# Tracing side-chain changes in a nanobody against a ComEA family protein

The target is a ComEA family DNA-binding protein from Gammaproteobacteria, possibly a single domain of it: MALSLLSGVMPGSASRVHAQDKTPPPAVAAVNINKADAATLASNLKGVGEARAQDIVRYREAYGPFKSVDEITEVKGIGMATLDENRARITLE

The starting binder is a 117-residue nanobody: QVQLVESGGGLVQAGGSLRLSCAASGIILSDYSMAWYRQDPGKQRALVARILRSGTTIYDDSVKGRFTISRDNAKNTVHLQMNSLKPEDTAVYYCNARQAFLLAEYWGQGTQVTVSS

This is the structural model for those sequences.
Amino acid sequence: MALSLLSGVMPGSASRVHAQDKTPPPAVAAVNINKADAATLASNLKGVGEARAQDIVRYREAYGPFKSVDEITEVKGIGMATLDENRARITLE
Amino acid sequence: QVQLVESGGGLVQAGGSLRLSCAASGIILSDYSMAWYRQDPGKQRALVARILRSGTTIYDDSVKGRFTISRDNAKNTVHLQMNSLKPEDTAVYYCNARQAFLLAEYWGQGTQVTVSS
């Protein structure tokens, strides 16, 4: 039974896996800048240490969620170079 | 004292155009991102357009291609060119200024835009 499943399970189990496979694969951008805490931001954004990560959180707490990834450059110490380096790592959702 | 004073609102027929202006005093515009928000009765203010200190612009999807935000740092003014106006664009429009490092936010008093069918 289970032994034929390497090939034979794919049709049957593939239905359940196909349902999971309908979900797009996770992008490299695992960091939601509107929800992640400072520690997560610092760990996932290149060139962003703890202080800048706290500034990101303070900015969105003061002003509400970012409306575009470009808005992150409004945070002190985060410029276009840092944004461009991290574009693939950032999501708003 | 920081003041943002909007002008250019009014009544216009559908398909028409208006140009909103926001004159700022007490701030240096190049230190701020500037925006226009709208408010419908009983609702929270909603972003219409923002221009970042870099010059990058952000628009609500409903106005893309019809509205253009611009700034003139030398005159300390921000503008919203509103083209192809629709009745659903009727609202009070507010000028907004945000400063990142001091987390200061300022609002104008608002200007009424009314688009008749």

All structures and outcomes here are computed predictions, and none has been measured. Residues are numbered sequentially along each chain, not by an antibody scheme.

The site spans helices and loops of the target. The binder's CDR2 lies against an acidic patch formed by target Asp70, Glu71 and Glu74. Its CDR3 covers target Arg58, Tyr59, Ala62 and Tyr63, reaches Lys76, and forms a salt bridge from binder Arg98 to target Glu71.

Each trial changes the parent, meaning the best design so far, and is compared with it.

## Trial 1: Arg53Lys + Arg98Trp

The Arg53Lys + Arg98Trp variant is predicted to bind far less avidly than the parent. No reliable complex emerges. In the parent, binder Arg53 pairs with target Glu74 and hydrogen-bonds to the Thr73 backbone, while binder Arg98 pairs with Glu71. Lysine keeps the charge but offers fewer hydrogen-bonding options, and tryptophan is neutral and bulky, so either could be responsible.

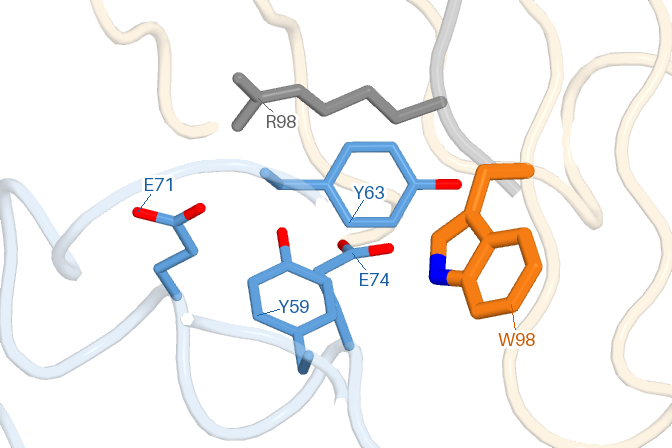
Arg98Trp beside target Tyr59, Tyr63, Glu71 and Glu74, with the old side chain gray, the new one orange and target residues blue. Only one of the repeated predictions is pictured each time, with dashes for its possible hydrogen bonds; a bond that most other predictions lack is treated as absent in the text.

## Trial 2: Gln99Asn + Ala100Gly

Gln99Asn + Ala100Gly is modelled as affinity-enhancing and becomes the parent. Asn99 keeps the backbone hydrogen bond to target Tyr63. Ala100 rested against target Tyr59 and Glu74, whereas glycine only grazes them and Tyr63, and binder Leu103 leaves target Arg58. These contacts do not explain the gain, though glycine may let CDR3 settle more comfortably.

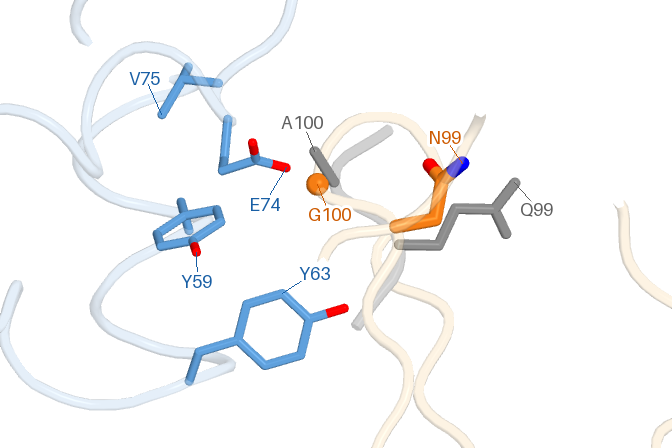
Gln99Asn and Ala100Gly near target Tyr59, Tyr63, Glu74 and Val75.

## Trial 3: Ile58Leu + Arg98Tyr

Ile58Leu + Arg98Tyr is expected to bind much less tightly than the parent. The variant has no dependable pose. Ile58 had touched target Ser68, and Arg98 had lain against target Tyr63. Leucine is the milder substitution, so suspicion falls on removing a positive charge near the acidic patch.

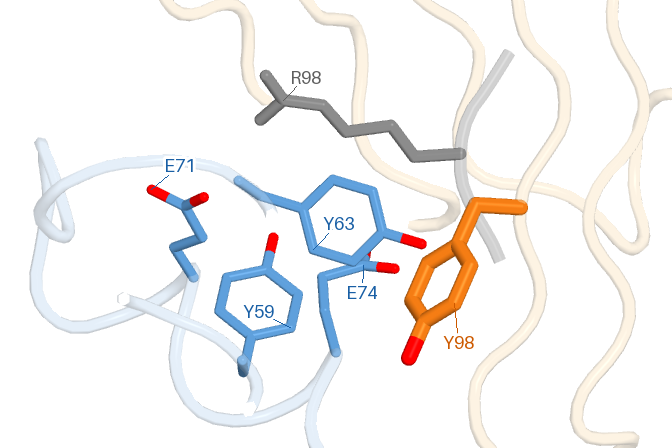
Arg98Tyr near target Tyr59, Tyr63, Glu71 and Glu74.

## Trial 4: Ile58Thr + Gly100Ala

The Ile58Thr + Gly100Ala variant is predicted to bind far less avidly than the parent. Thr58 still meets target Ser68 and Ala100 rests on target Tyr59, but binder Leu103 loses its hold on target Ala62 and Tyr63. The restored methyl group may displace CDR3, although the more polar threonine could also contribute.

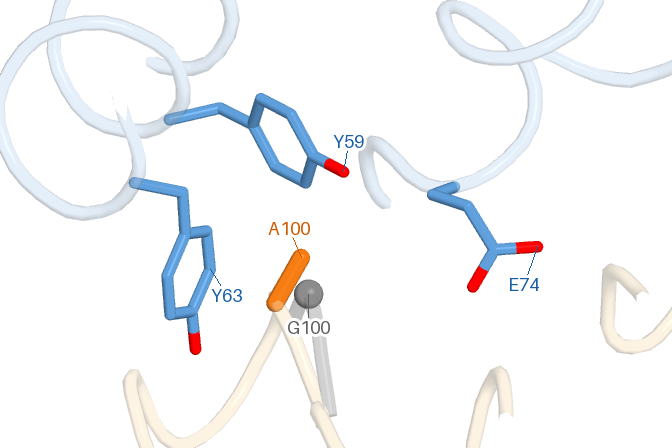
Gly100Ala beside target Tyr59, Tyr63 and Glu74.

## Trial 5: Leu103Tyr + Ala104Ile

Leu103Tyr + Ala104Ile is modelled as affinity-neutral, so the parent stays. Tyr103 keeps target Ala62 and Tyr63 and reaches Arg58, but gives up Tyr59 and a backbone hydrogen bond to Tyr63. Binder Arg98 picks up the Tyr59 contact. Position 104 still bonds to Tyr63 through its backbone, which may explain why a larger side chain fits.

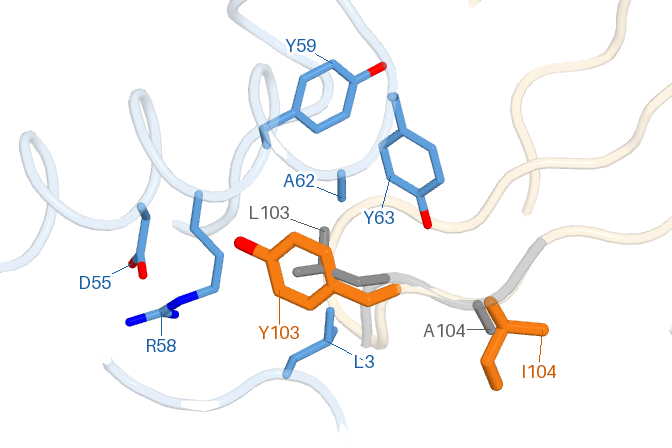
Leu103Tyr and Ala104Ile near target Arg58, Tyr59, Ala62 and Tyr63.

## Trial 6: Arg53Leu + Leu103Ile

Arg53Leu + Leu103Ile is expected to bind much less tightly than the parent. Leu53 retains packing and a backbone hydrogen bond with target Glu74, but cannot form the salt bridge or the bond to Thr73. Ile103 loses target Tyr59 and the backbone bond to Tyr63. A new hydrogen bond from binder Ser33 to Glu74 apparently cannot compensate.

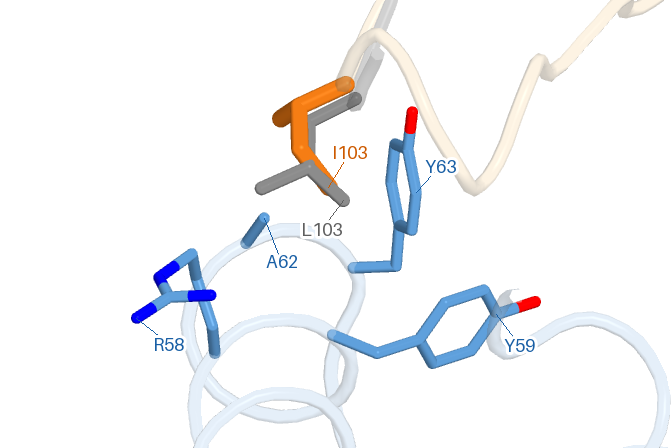
Leu103Ile beside target Arg58, Tyr59, Ala62 and Tyr63.

## Trial 7: Thr56Ser + Leu103Phe

The Thr56Ser + Leu103Phe variant is predicted to bind more avidly than the parent and replaces it. Thr56 only leaned on target Asp70, while Ser56 also hydrogen-bonds to it. Phe103 loses the backbone bond to target Tyr63 but spans Arg58, Tyr59, Ala62 and Tyr63, a surface plausibly suited to a flat ring. Binder Ile58 also gains target Lys67 and Glu71, and binder Arg98 gains Tyr59. Either change could account for the improvement.

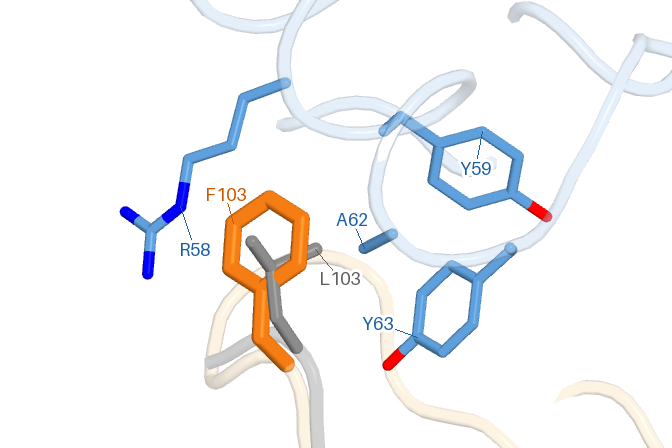
Leu103Phe beside target Arg58, Tyr59, Ala62 and Tyr63.

## Trial 8: Ser33Tyr + Ser56Asn

Ser33Tyr + Ser56Asn is modelled as strongly affinity-reducing. The complex cannot be placed with confidence. The small serines had sat against target Glu74 and Asp70, respectively. Tyrosine may crowd the interface, and asparagine may not reproduce the hydrogen bond to Asp70.

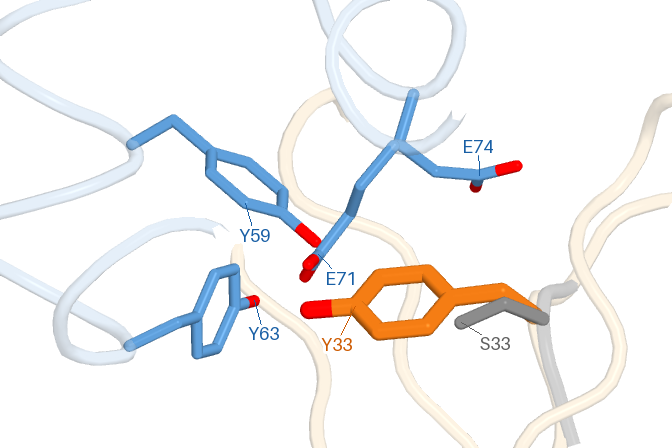
Ser33Tyr near target Tyr59, Tyr63, Glu71 and Glu74, with the variant laid onto the parent's pose.

## Trial 9: Leu52Phe + Phe103Met

Leu52Phe + Phe103Met is expected to bind much less tightly than the parent. Phe52 keeps target Glu71 and Glu74 but loses Asp70, and Met103 loses target Tyr59 and Ala62. Binder Ser33 and Ile58 also shed contacts, suggesting that the ring at 52 disturbs its neighbours while methionine covers less of the helix.

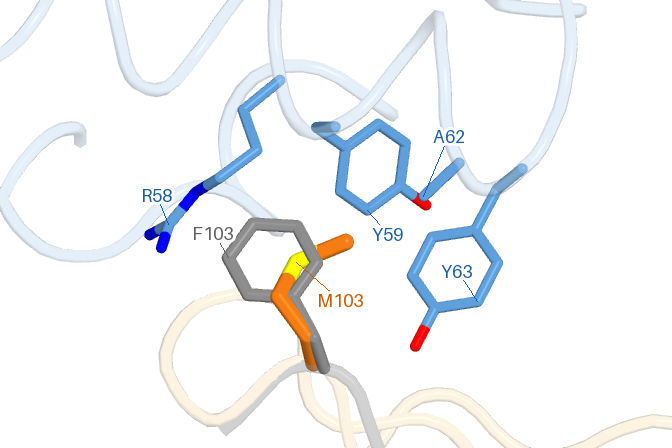
Phe103Met beside target Arg58, Tyr59, Ala62 and Tyr63.

## Trial 10: Leu52Lys + Arg98Leu

The Leu52Lys + Arg98Leu variant is predicted to bind far less avidly than the parent. No convincing pose is found. Lysine might seem a match for target Asp70, Glu71 and Glu74, but it sacrifices leucine's branched packing against them. Leu98, meanwhile, cannot form Arg98's salt bridge with Glu71.

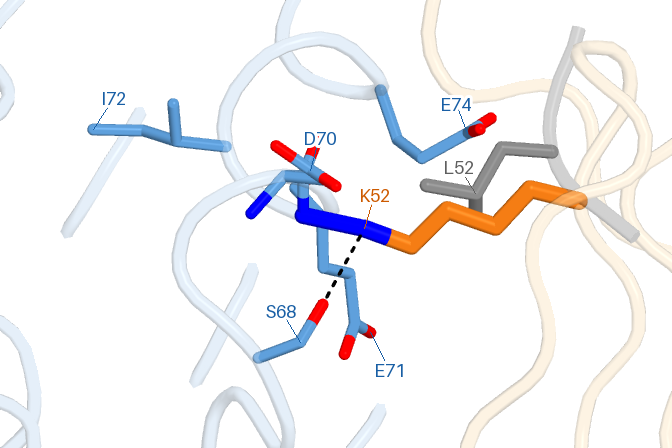
Leu52Lys among target Ser68, Asp70, Glu71 and Glu74.

## Trial 11: Phe101Glu + Ala104Leu

Phe101Glu + Ala104Leu is modelled as affinity-enhancing and is carried forward. Phe101 touched target Val75 and Lys76, while Glu101 touches only Lys76. Their opposite charges may help, though no salt bridge appears. Leu104 keeps alanine's backbone hydrogen bond to target Tyr63. The contacts leave the gain largely unexplained.

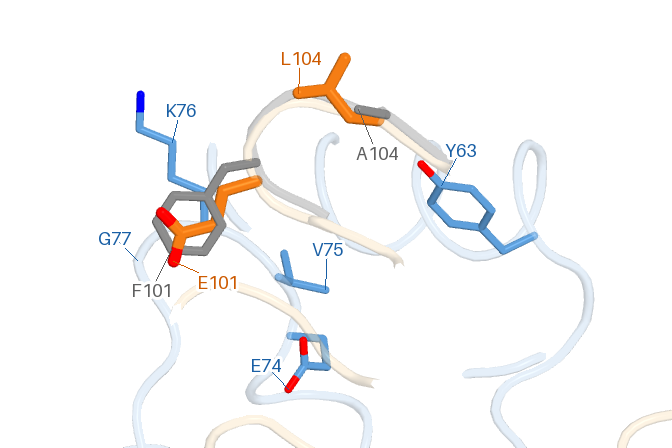
Phe101Glu and Ala104Leu near target Tyr63, Val75 and Lys76.

## Trial 12: Glu101Phe + Phe103Leu

Glu101Phe + Phe103Leu is expected to bind about as tightly as the parent, which is retained. Phe101 spreads over target Glu74, Val75 and Lys76, while Leu103 keeps only Tyr63. Binder Asn99 regains its backbone bond to Tyr63, but binder Arg98 loses target Tyr59 and the Glu71 salt bridge. Gains and losses may cancel, and neither that bridge nor Glu101 appears indispensable.

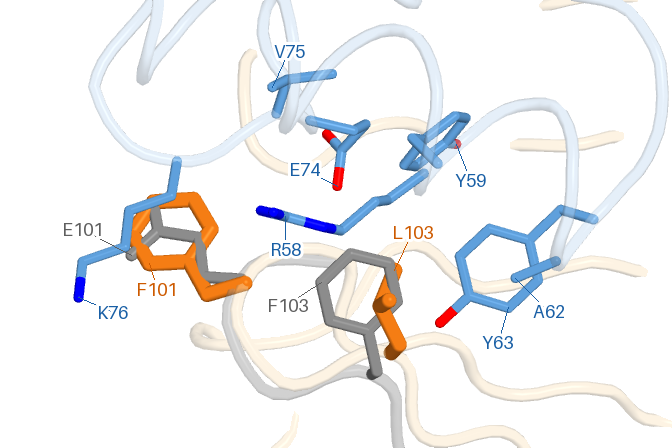
Glu101Phe and Phe103Leu near target Arg58, Tyr59, Tyr63, Glu74, Val75 and Lys76.

## Trial 13: Ser33Asp + Arg98Phe

The Ser33Asp + Arg98Phe variant is predicted to bind far less avidly than the parent. Its placement on the target is unresolved. Aspartate puts a negative charge where serine touched target Glu74, and phenylalanine cannot bond to Tyr59 or pair with Glu71 as arginine did. Both changes probably worsen the charge match.

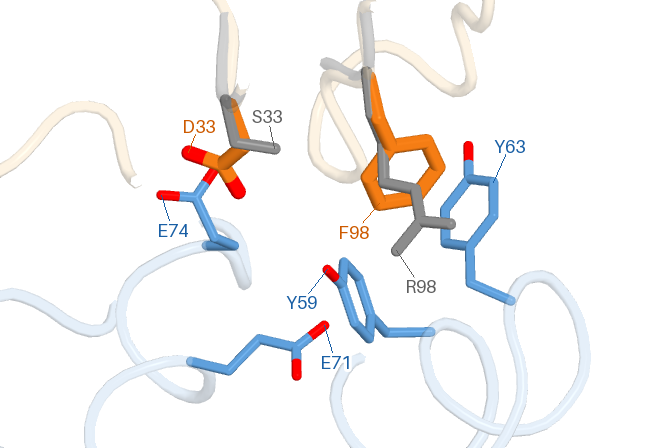
Ser33Asp and Arg98Phe near target Tyr59, Tyr63, Glu71 and Glu74, with the variant laid onto the parent's pose.

## Trial 14: Ser33Pro + Ile58Thr

Ser33Pro + Ile58Thr is modelled as strongly affinity-reducing. Pro33 still meets target Glu74. Thr58 trades isoleucine's packing against target Lys67, Ser68 and Glu71 for a hydrogen bond to Ser68, and binder Arg98 no longer packs against Tyr59. Both variants containing Thr58 fare poorly, hinting that nonpolar bulk matters here, though proline may also strain CDR1.

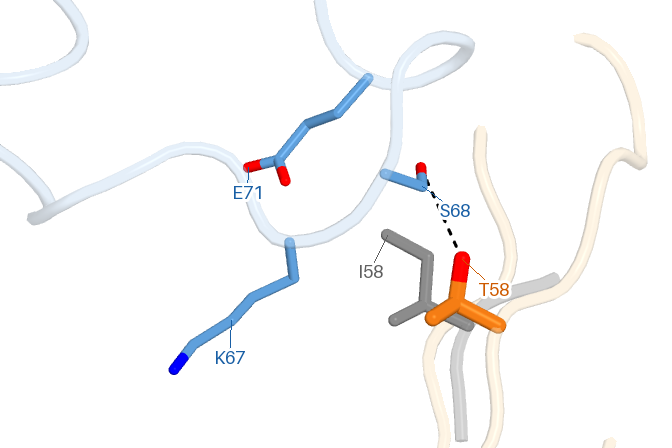
Ile58Thr beside target Lys67, Ser68 and Glu71.

## Trial 15: Arg53Asn + Ile58Ser

Arg53Asn + Ile58Ser is expected to bind much less tightly than the parent. It yields no trustworthy complex. Asparagine lacks the charge and reach that Arg53 brought to target Glu74 and Thr73, and serine is probably too small to cover target Lys67, Ser68 and Glu71.

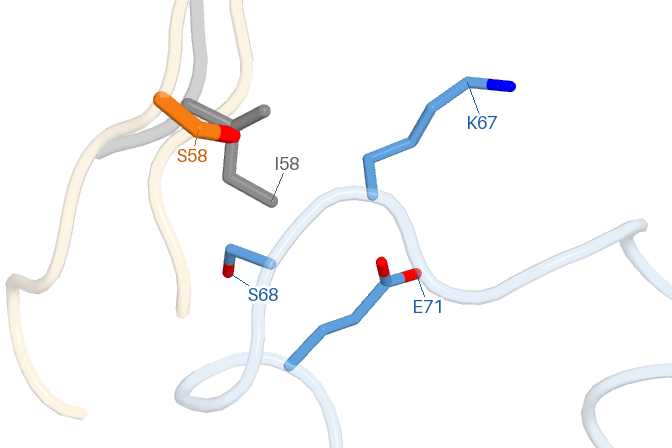
Ile58Ser beside target Lys67, Ser68 and Glu71, with the variant laid onto the parent's pose.

## Trial 16: Leu52Lys + Ser54Ile

The Leu52Lys + Ser54Ile variant is predicted to bind far less avidly than the parent. The pose is again uncertain, this time with binder Arg98 intact, which strengthens the case against lysine at 52. Still, isoleucine could be too bulky where Ser54 touched target Met80.

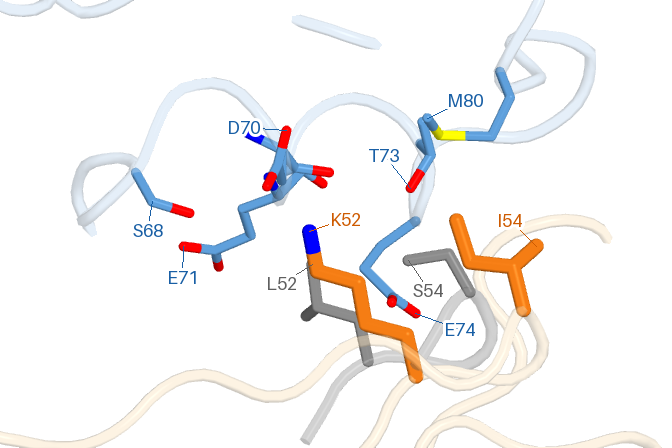
Leu52Lys and Ser54Ile near target Asp70, Glu71, Glu74 and Met80.

## Trial 17: Leu52Thr + Arg53His

Leu52Thr + Arg53His is modelled as strongly affinity-reducing. No firm arrangement is found. Threonine offers less packing surface than leucine for target Asp70, Glu71 and Glu74, and histidine, short and mostly neutral, is an unlikely substitute in the Glu74 salt bridge.

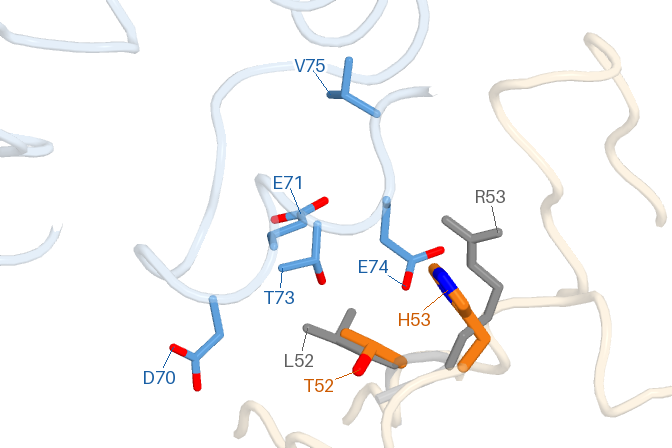
Leu52Thr and Arg53His near target Asp70, Glu71, Thr73 and Glu74, with the variant laid onto the parent's pose.

## Trial 18: Leu29Phe + Phe103Tyr

Leu29Phe + Phe103Tyr is expected to bind much less tightly than the parent. The binder shifts: Tyr103 leaves the target's Tyr63 patch to hydrogen-bond with target Arg52 and touch Lys76 and Gly77. Binder Arg50 gains a salt bridge to target Glu74, but binder Arg53 loses its hydrogen bonds to Thr73 and Glu74. Position 29 makes no stable target contact with either residue, yet Tyr103 was tolerated in trial 5, so Phe29 may act indirectly by reshaping CDR1.

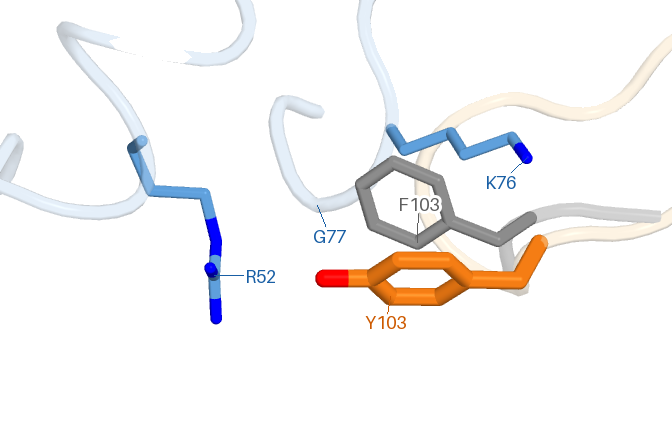
Phe103Tyr near target Arg52, Lys76 and Gly77, with the parent laid onto the new pose.

## The resulting design

The best design comes from trial 11 and carries Thr56Ser + Gln99Asn + Ala100Gly + Phe101Glu + Leu103Phe + Ala104Leu. It has a confidently modelled interface and is predicted to bind far better than the starting nanobody.

Its sequence is: QVQLVESGGGLVQAGGSLRLSCAASGIILSDYSMAWYRQDPGKQRALVARILRSGSTIYDDSVKGRFTISRDNAKNTVHLQMNSLKPEDTAVYYCNARNGELFLEYWGQGTQVTVSS

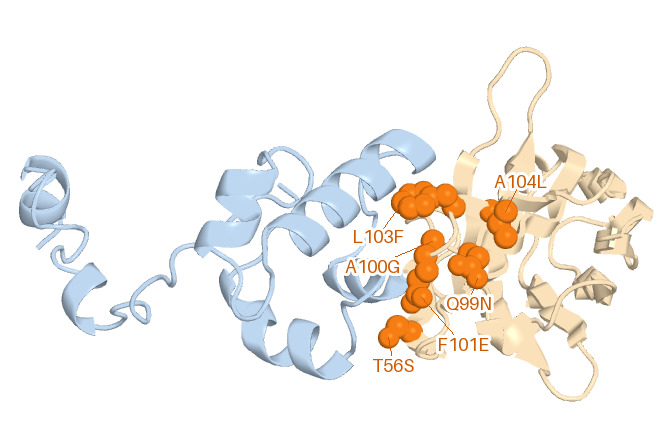
The final complex, with the target pale blue, the binder pale orange and side chains that differ from the start as orange spheres.

## What this target wants from a binder

Because the changes came in pairs, preferences at single positions are inferences. At the target's acidic patch, the predictions favor arginine at binder positions 53 and 98, facing Glu74 and Glu71. Every variant replacing either fares much worse. Around them, the predictions favor Leu52 and Ile58 for nonpolar packing, and small serines at 33, 54 and 56, the last hydrogen-bonding to target Asp70.

Over the target's Arg58 to Tyr63 stretch, they favor a compact Asn99 and Gly100, with Phe103 for broad coverage, although leucine and tyrosine at 103 each appear in a neutral variant. Position 104 bonds through its backbone and accepts larger aliphatic residues. Position 101, beside target Lys76, accommodates glutamate or phenylalanine.

The predictions argue against swapping either arginine, even for an aromatic ring, and against charge or altered bulk at 52, small polar residues at 58, and large, acidic or rigid residues at 33.